Shaping a minibinder for an HK97 gp10 family protein

Our target is an HK97 gp10 family phage protein from Clostridium: MLKDLHCVKSKFSAELPKLKTSMGKTLKDDIKRYTPRDSGRLAKSYKLKVTGDEIEVSTDVEYAPYVDNGHSAGSSFVKGVHMYDKAINNFHVKSDKLVNDFLDQVNPFK

We start from this 74-residue binder: MEEELQKEYDDLKREFKREQKKAVKELKKSAKGGKSSSDIKFPFLDLLERAAKTMENFLDKLEELEKAKAAKAA

This is the structural model for those sequences.
């Protein structure tokens, strides 16, 4: 049985941007969660930008790549935190849930 | 006819989920390509946008079929 298609098309238009924003926020929040909170500067620095074809999570903190990948400290190596990899690995599961919820909301047959 | 349209929608759902999984895979590859950079950019929605456009076109098709059906019944 078909739903009211005017309503379904309207829901599609409203929910697609929300899906993109929810995906972006999920990724940003997980990056923040895995980021060391020593001073909080890096963890508080992430900015989210969502457009039609891209999600950008950025930081103006110049040492972010060294926290993620690791760095030399005198005669030793400080192991990387790998917050981006950890966040993206979790994003697989979380984004699947977001997509399923979207598809249920815009289903023209239920 | 509704049965065939439901099957077509189910195929589109599978394609949308397939493209979402590809997008997440490409995001992981982009992050691994990291050089010394303080900006992390994940331009991965292009695949999802194309899949979403296909679904939107399908909803437009359904609406036109329903309009044609209503006009015929009048």
């Amino acid at each position: 049985m078909l739903k009211d298609l005017h309503c379904v098309k309207s829901k599609f238009s409203a929910e697609l941007p929300k899906l993109k924003t929810s995906m972006g926020k999920t990724l940003k929040d997980d990056i923040k969660r895995y980021t060391p909170r020593d001073s909080g500067r890096l963890a508080k620095s992430y900015k989210l930008k969502v457009t039609g074809d891209e999600i950008e999570v950025s930081t103006d903190v110049e040492y972010a790549p060294y926290v993620d990948n690791g760095h030399s400290a005198g005669s030793s190596f400080v192991k990387g935190v790998h917050m981006y990899d950890k966040a993206i690995n979790n994003f697989h599961v979380k984004s699947d849930k977001l997509v399923n919820d979207f598809l249920d909301q815009v289903n023209p047959f239920k | 006819m509704e049965e065939e349209l439901q099957k077509e929608y189910d195929d589109l759902k599978r394609e949308f989920k397939r493209e979402q999984k590809k997008a997440v895979k490409e995001l992981k590859k982009s992050a691994k390509g990291g050089k010394s950079s303080s900006d992390i950019k994940f331009p991965f929605l292009d695949l999802l946008e194309r899949a979403a456009k296909t679904m939107e076109n399908f909803l437009d098709k359904l609406e036109e079929l329903e309009k044609a059906k209503a006009a015929k019944a009048a």

The binder's first helix lies along the target's C-terminal stretch, from F91 to F109, and its second meets the N-terminal helix around L5, K9 and F12. Between them, a short binder strand pairs with the target strand at I55 and V57. All structures and outcomes here are computed, and none is measured.

Candidate 1. With L62P, predicted affinity falls. In the binder's second helix, leucine bridges target L5 and P108, whereas proline touches L2 and L5 and lets go of P108. Proline also lacks the backbone NH a helix relies on, which may add to the cost.

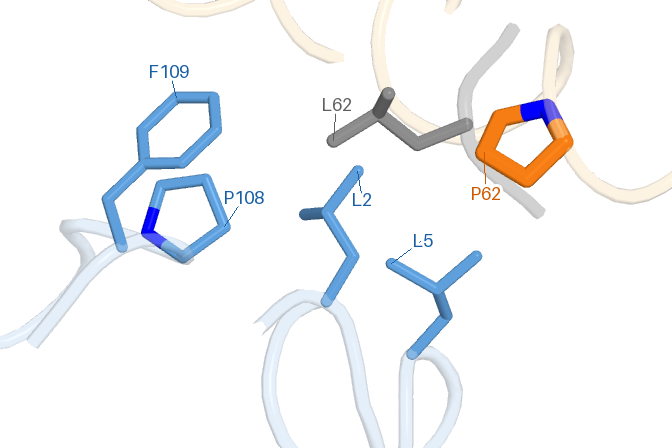
L62P near target L2, L5 and P108, with the old side chain gray, the new one orange and target residues blue. Only one of the repeated predictions is pictured each time, with dashes for its possible hydrogen bonds; a bond that most other predictions lack is treated as absent in the text.

Candidate 2. E49Q/E66D leaves predicted affinity about level. Binder residue 49 trades its salt bridge to target K20 for a hydrogen bond, and the shorter D66 keeps target L5 but loses L2. Apparently a neutral polar partner can serve K20.

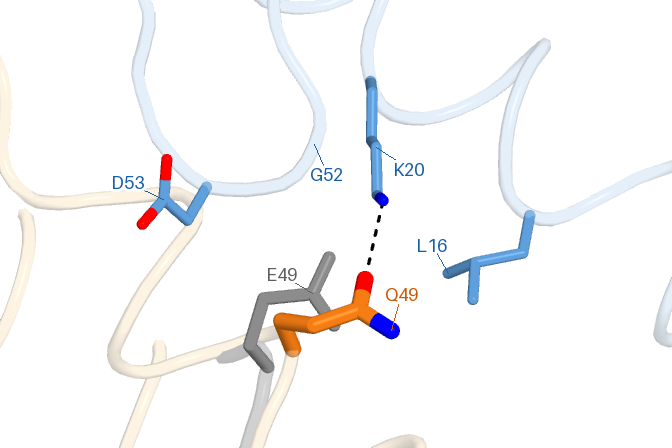
E49Q beside target K20, G52 and D53.

Candidate 3. Y9W makes predicted binding stronger. This first-helix residue gives up a hydrogen bond to the backbone of target L103, keeps N107, P108 and F109, and now reaches V106. The broader ring probably covers this largely nonpolar patch better. We carry W9 forward.

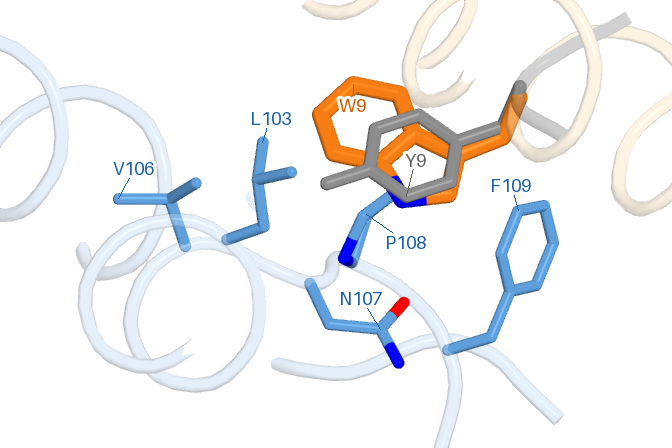
Y9W among target L103, V106, P108 and F109.

Candidate 4. On K28W/K41N/E49R/L62F, predicted affinity falls steeply. The binder loses its salt bridges from K41 to target E54 and from E49 to target K20, which arginine may repel. F62, like proline earlier, exchanges target P108 for L2. W28 gains target N89, but we cannot separate the swaps' effects.

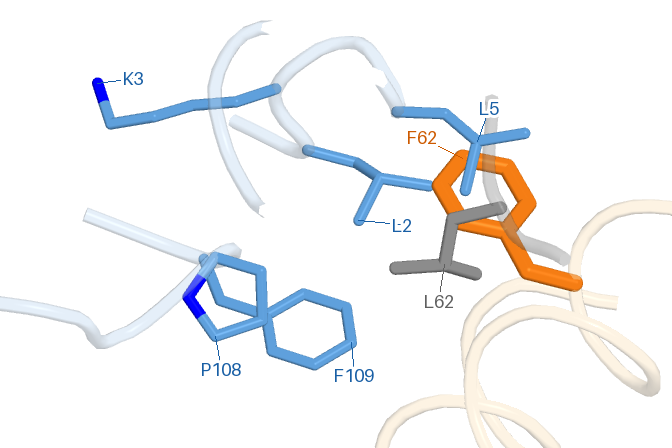
L62F near target L2, L5 and P108.

Candidate 5. Next comes L27N/F42L, and the modelled interface deteriorates. Binder N27 still touches target I88, but offers a polar amide to a greasy neighbor. L42 keeps the backbone bond to target I55 while its side chain leaves I55 for target L27. Poorer nonpolar coverage is a plausible cause.

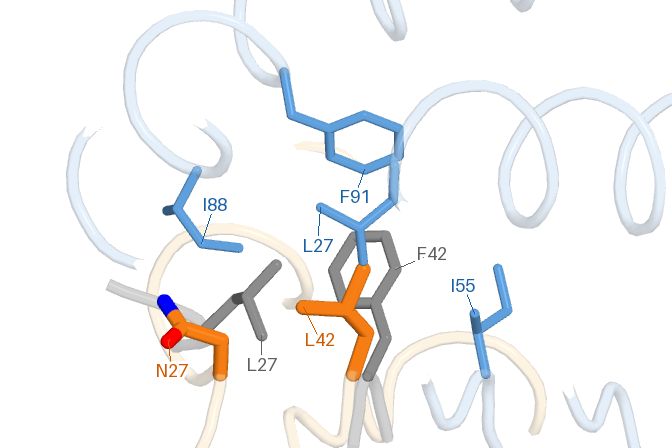
F42L/L27N with target L27, I55, I88 and F91.

Candidate 6. A31M/E63I is predicted to be tolerated, with no clear gain. From the binder's loop, methionine reaches target Y84 and I88. I63 surrenders the salt bridge to target K9 but lies against L5, H6 and K9. Added packing may offset the lost charge pair, and we keep neither swap.

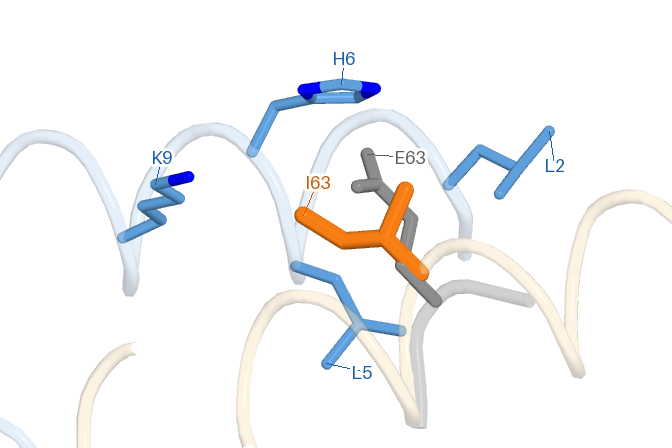
E63I beside target L5, H6 and K9.

Candidate 7. For Q20F/K28N/I40W/F42Y, predicted binding is weaker. Binder F20 gains target M23 but cannot hydrogen-bond to S95 and D96, and N28 stays against target I88. The strand keeps its backbone pairing, yet W40 loses target I31 and Y42 trades F91 for L27 and I88. These larger side chains may fit less snugly.

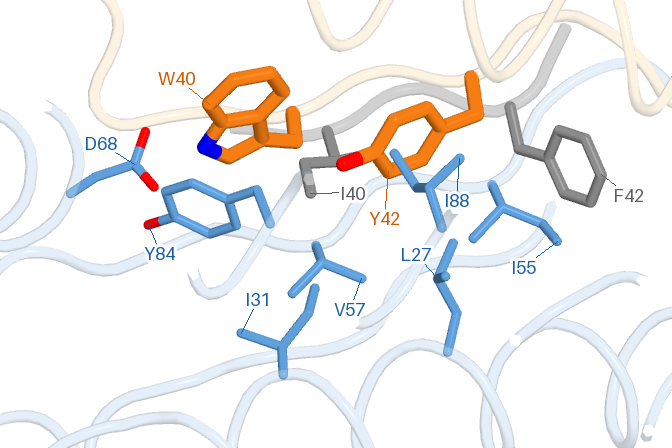
I40W/F42Y near target I31, I55, V57 and Y84.

Candidate 8. K17R/K41P/F42I/E49N barely moves predicted affinity. Binder R17 preserves the hydrogen bond to target N100, and I42 retains I55. P41 forfeits the salt bridge to target E54, while N49 replaces the one to K20 with hydrogen bonds to K20 and the G52 backbone. Gains and losses may cancel, and nothing is adopted.

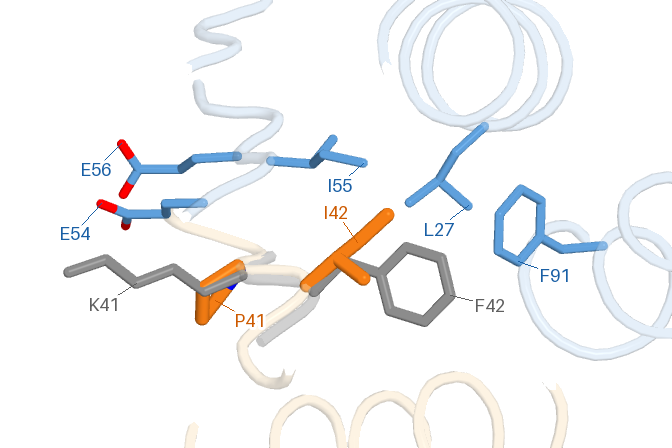
F42I/K41P near target E54, I55, E56 and F91.

Candidate 9. With Q20N/E49N, predicted affinity rises. The shorter binder N20 keeps target S95 and V99 but drops D96. N49 again bonds to target K20 and the G52 backbone, suggesting that a compact amide suits this loop. Neither swap is tested alone, and both join the best design so far.

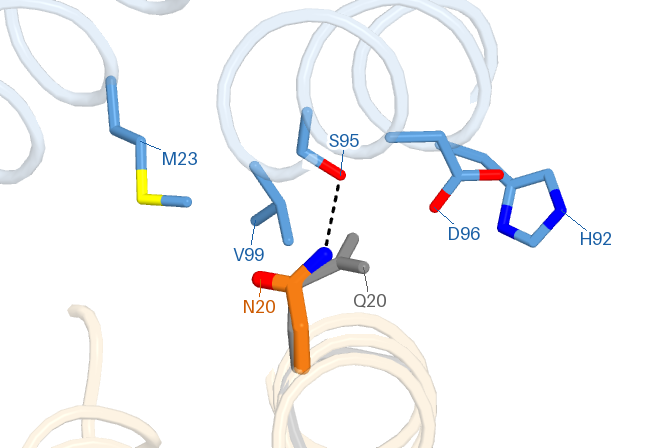
Q20N beside target S95, D96 and V99.

Candidate 10. L5F/K21R/D60E/E63Q is predicted to be severely damaging. Binder F5 still meets target F109, but R21 loses the salt bridge to D96, and neither E60 nor Q63 pairs with target K9. Leaving K9 without an acidic partner is one likely cost. Notice that E60 keeps its charge, so reach and geometry seem to matter too.

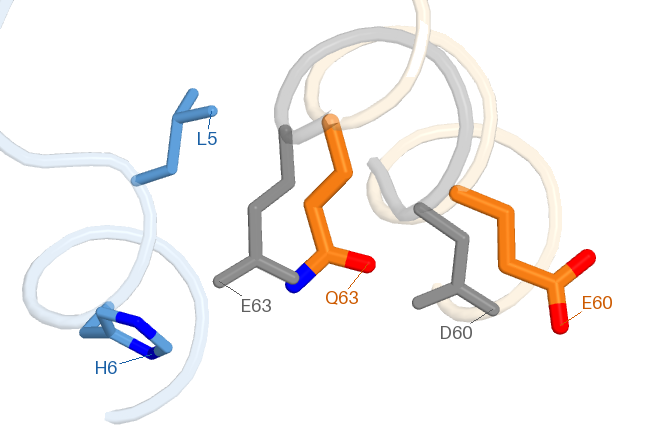
E63Q/D60E near target L5 and H6, with the old binder overlaid on the new pose.

Candidate 11. After F16N/S38F, predicted affinity is much lower. Binder F16 nestles among target L19, V99, F102 and L103, whereas asparagine only grazes V99. F38 finds target I31, Y84 and I88, but the binder shifts position. Emptying the hydrophobic pocket is the probable problem, though the pair does not isolate it.

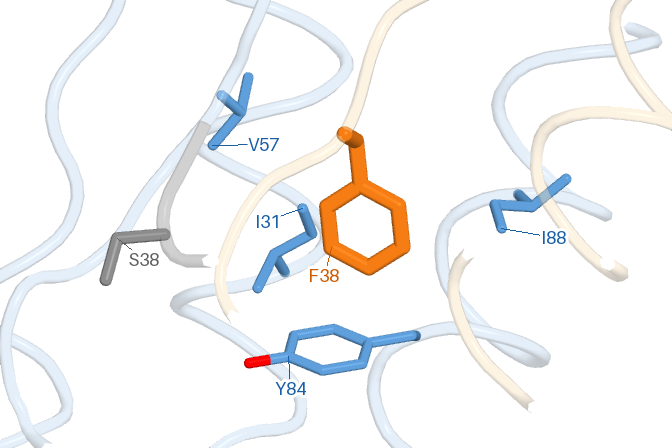
S38F with target I31, V57, Y84 and I88, the old binder superimposed on the new pose.

Candidate 12. With V24I/S38P/K41M/P43L, the modelled interface improves. The binder's strand appears to slide by one residue: M41 takes over the backbone bond to target V57, and L43 the bond to I55. Previously K41 paired with target E54 and P43 had no steady contact. Now M41 reaches target L27, I31, Y84 and I88, and L43 meets I55 and F91, probably filling this nonpolar groove better. Binder D39 bonds to target T59 and Y84, P38 rests against D60, and I24 retains F91 and H92. All four swaps go forward together.

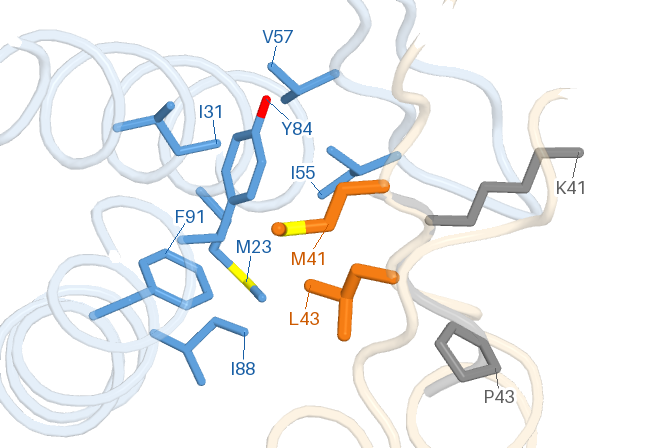
K41M/P43L among target I31, I55, V57, Y84 and F91.

Candidate 13. E2G/M41Y/L45M/M55Q makes predicted binding far weaker. Binder Y41 lies outside the groove, against target E56 and S58, without the V57 backbone bond. M45 scarcely reaches target D53, Q55 loses L103, and G2 loses M1. The pose changes, plausibly because the strand has lost its anchoring.

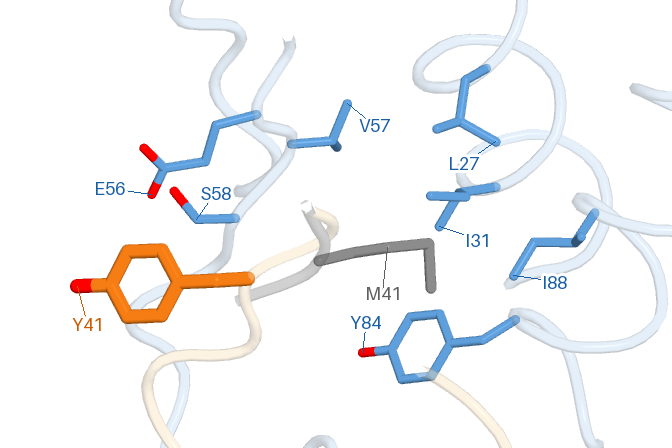
M41Y near target I31, E56, S58 and Y84.

Candidate 14. For L5I/P38S/M55R/E63R, predicted affinity falls sharply. Binder R55 abandons target F12 and L103, and R63 puts positive charge beside target K9 where a salt bridge stood. Both look chemically unfavorable. Meanwhile, S38 loses target D60, and I5 keeps F109 and adds L2.

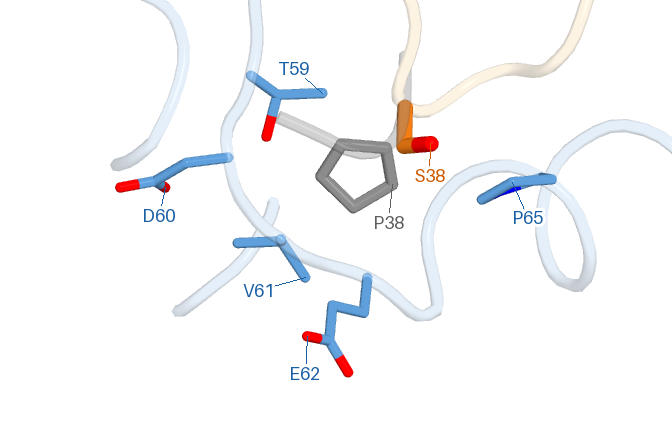
P38S beside target T59, D60 and P65.

Candidate 15. With L5R/D60K/L62N/E66Q, the modelled interface deteriorates badly and the binder moves. Its K60 cannot form the salt bridge to target K9, and N62 leaves target L5 and P108. Binder R5 adds target L2, while Q66 loses it. Charge reversal and lost nonpolar contact probably both contribute.

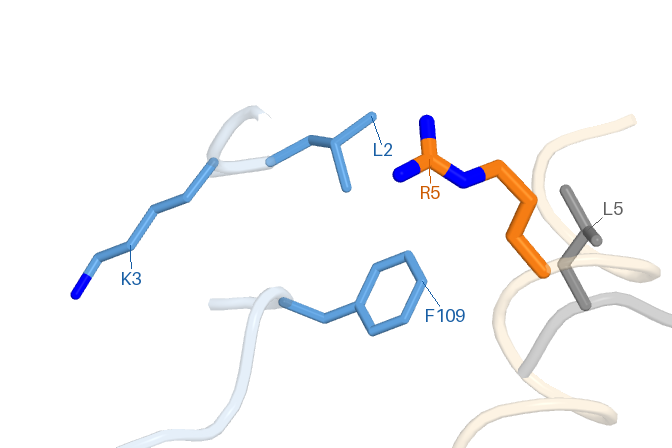
L5R near target L2, K3 and F109.

Candidate 16. K32R/I40K leaves predicted binding much the same. Binder residue 32 has no lasting target contact either way, and K40 keeps target S58 but loses E56. Binder D39 also loses target P65 and Y84, with little apparent cost. We keep the best design so far.

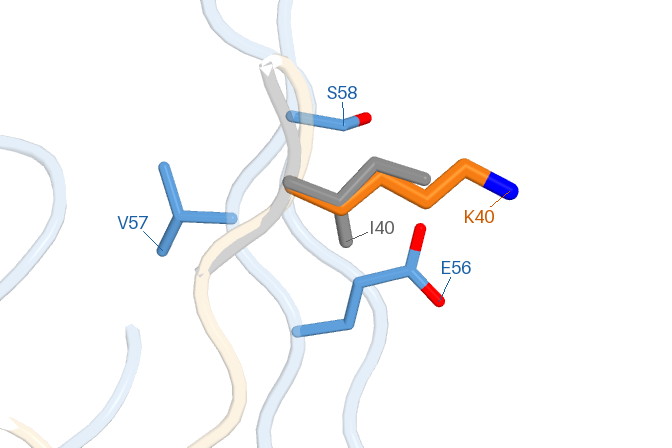
I40K, made alongside K32R, near target E56, V57 and S58.

Candidate 17. I40K alone also leaves predicted affinity essentially unchanged, and is not adopted. Again the binder's lysine touches target S58 without E56. Since the strand slid, position 40 seems to face away from the groove, which would explain why it accepts a charge.

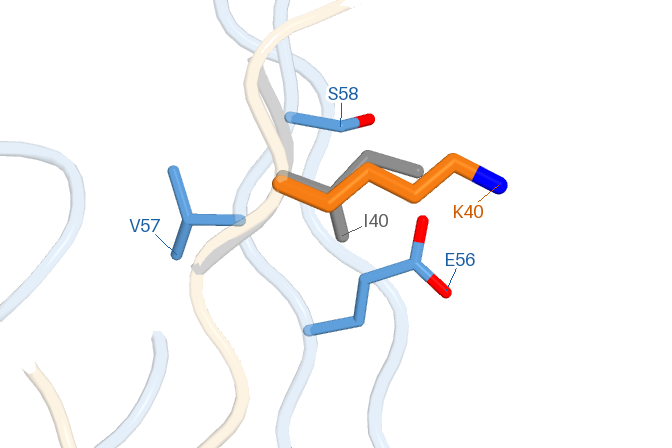
I40K on its own beside target E56, V57 and S58.

The overall best is candidate 12, carrying Y9W/Q20N/V24I/S38P/K41M/P43L/E49N. Its interface is confidently modelled, and its predicted affinity is far higher than at the start. Here is its sequence: MEEELQKEWDDLKREFKRENKKAIKELKKSAKGGKSSPDIMFLFLDLLNRAAKTMENFLDKLEELEKAKAAKAA

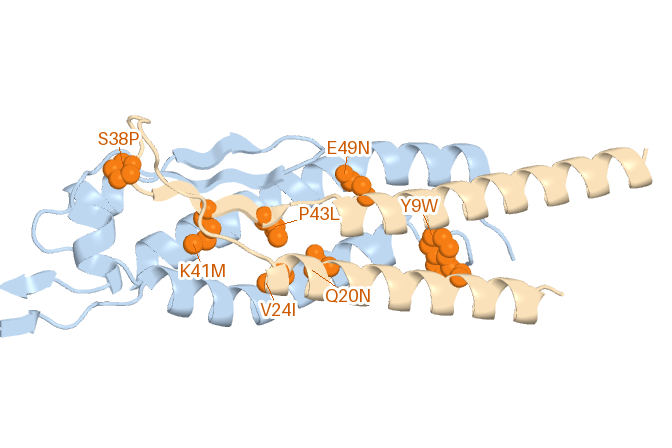
The final complex, target pale blue and binder pale orange, with side chains that differ from the start as orange spheres.

So what does this target want? Along the binder's first helix, the predictions favor tryptophan at 9 against target V106 to F109, and phenylalanine at 16 among target L19, V99, F102 and L103. On the binder's strand, they favor backbone pairing with target I55, V57 and T59, with methionine at 41 and leucine at 43 in the groove and L45 alongside. In the second helix, they favor nonpolar M55 and L62 over target F12, L103, L5 and P108.

Around that core, the favored designs carry small amides at binder 20 and 49, facing target S95 and K20, and acids near target K9, particularly aspartate at binder 60. Binder 32 and, in the shifted strand, 40 look permissive. The predictions argue against proline at 62, polar replacements at 16 and 55, tyrosine at 41, and positive charge facing target K9 or K20. Only Y9W, L62P and I40K are tested singly, so the remaining preferences are inferred from combinations.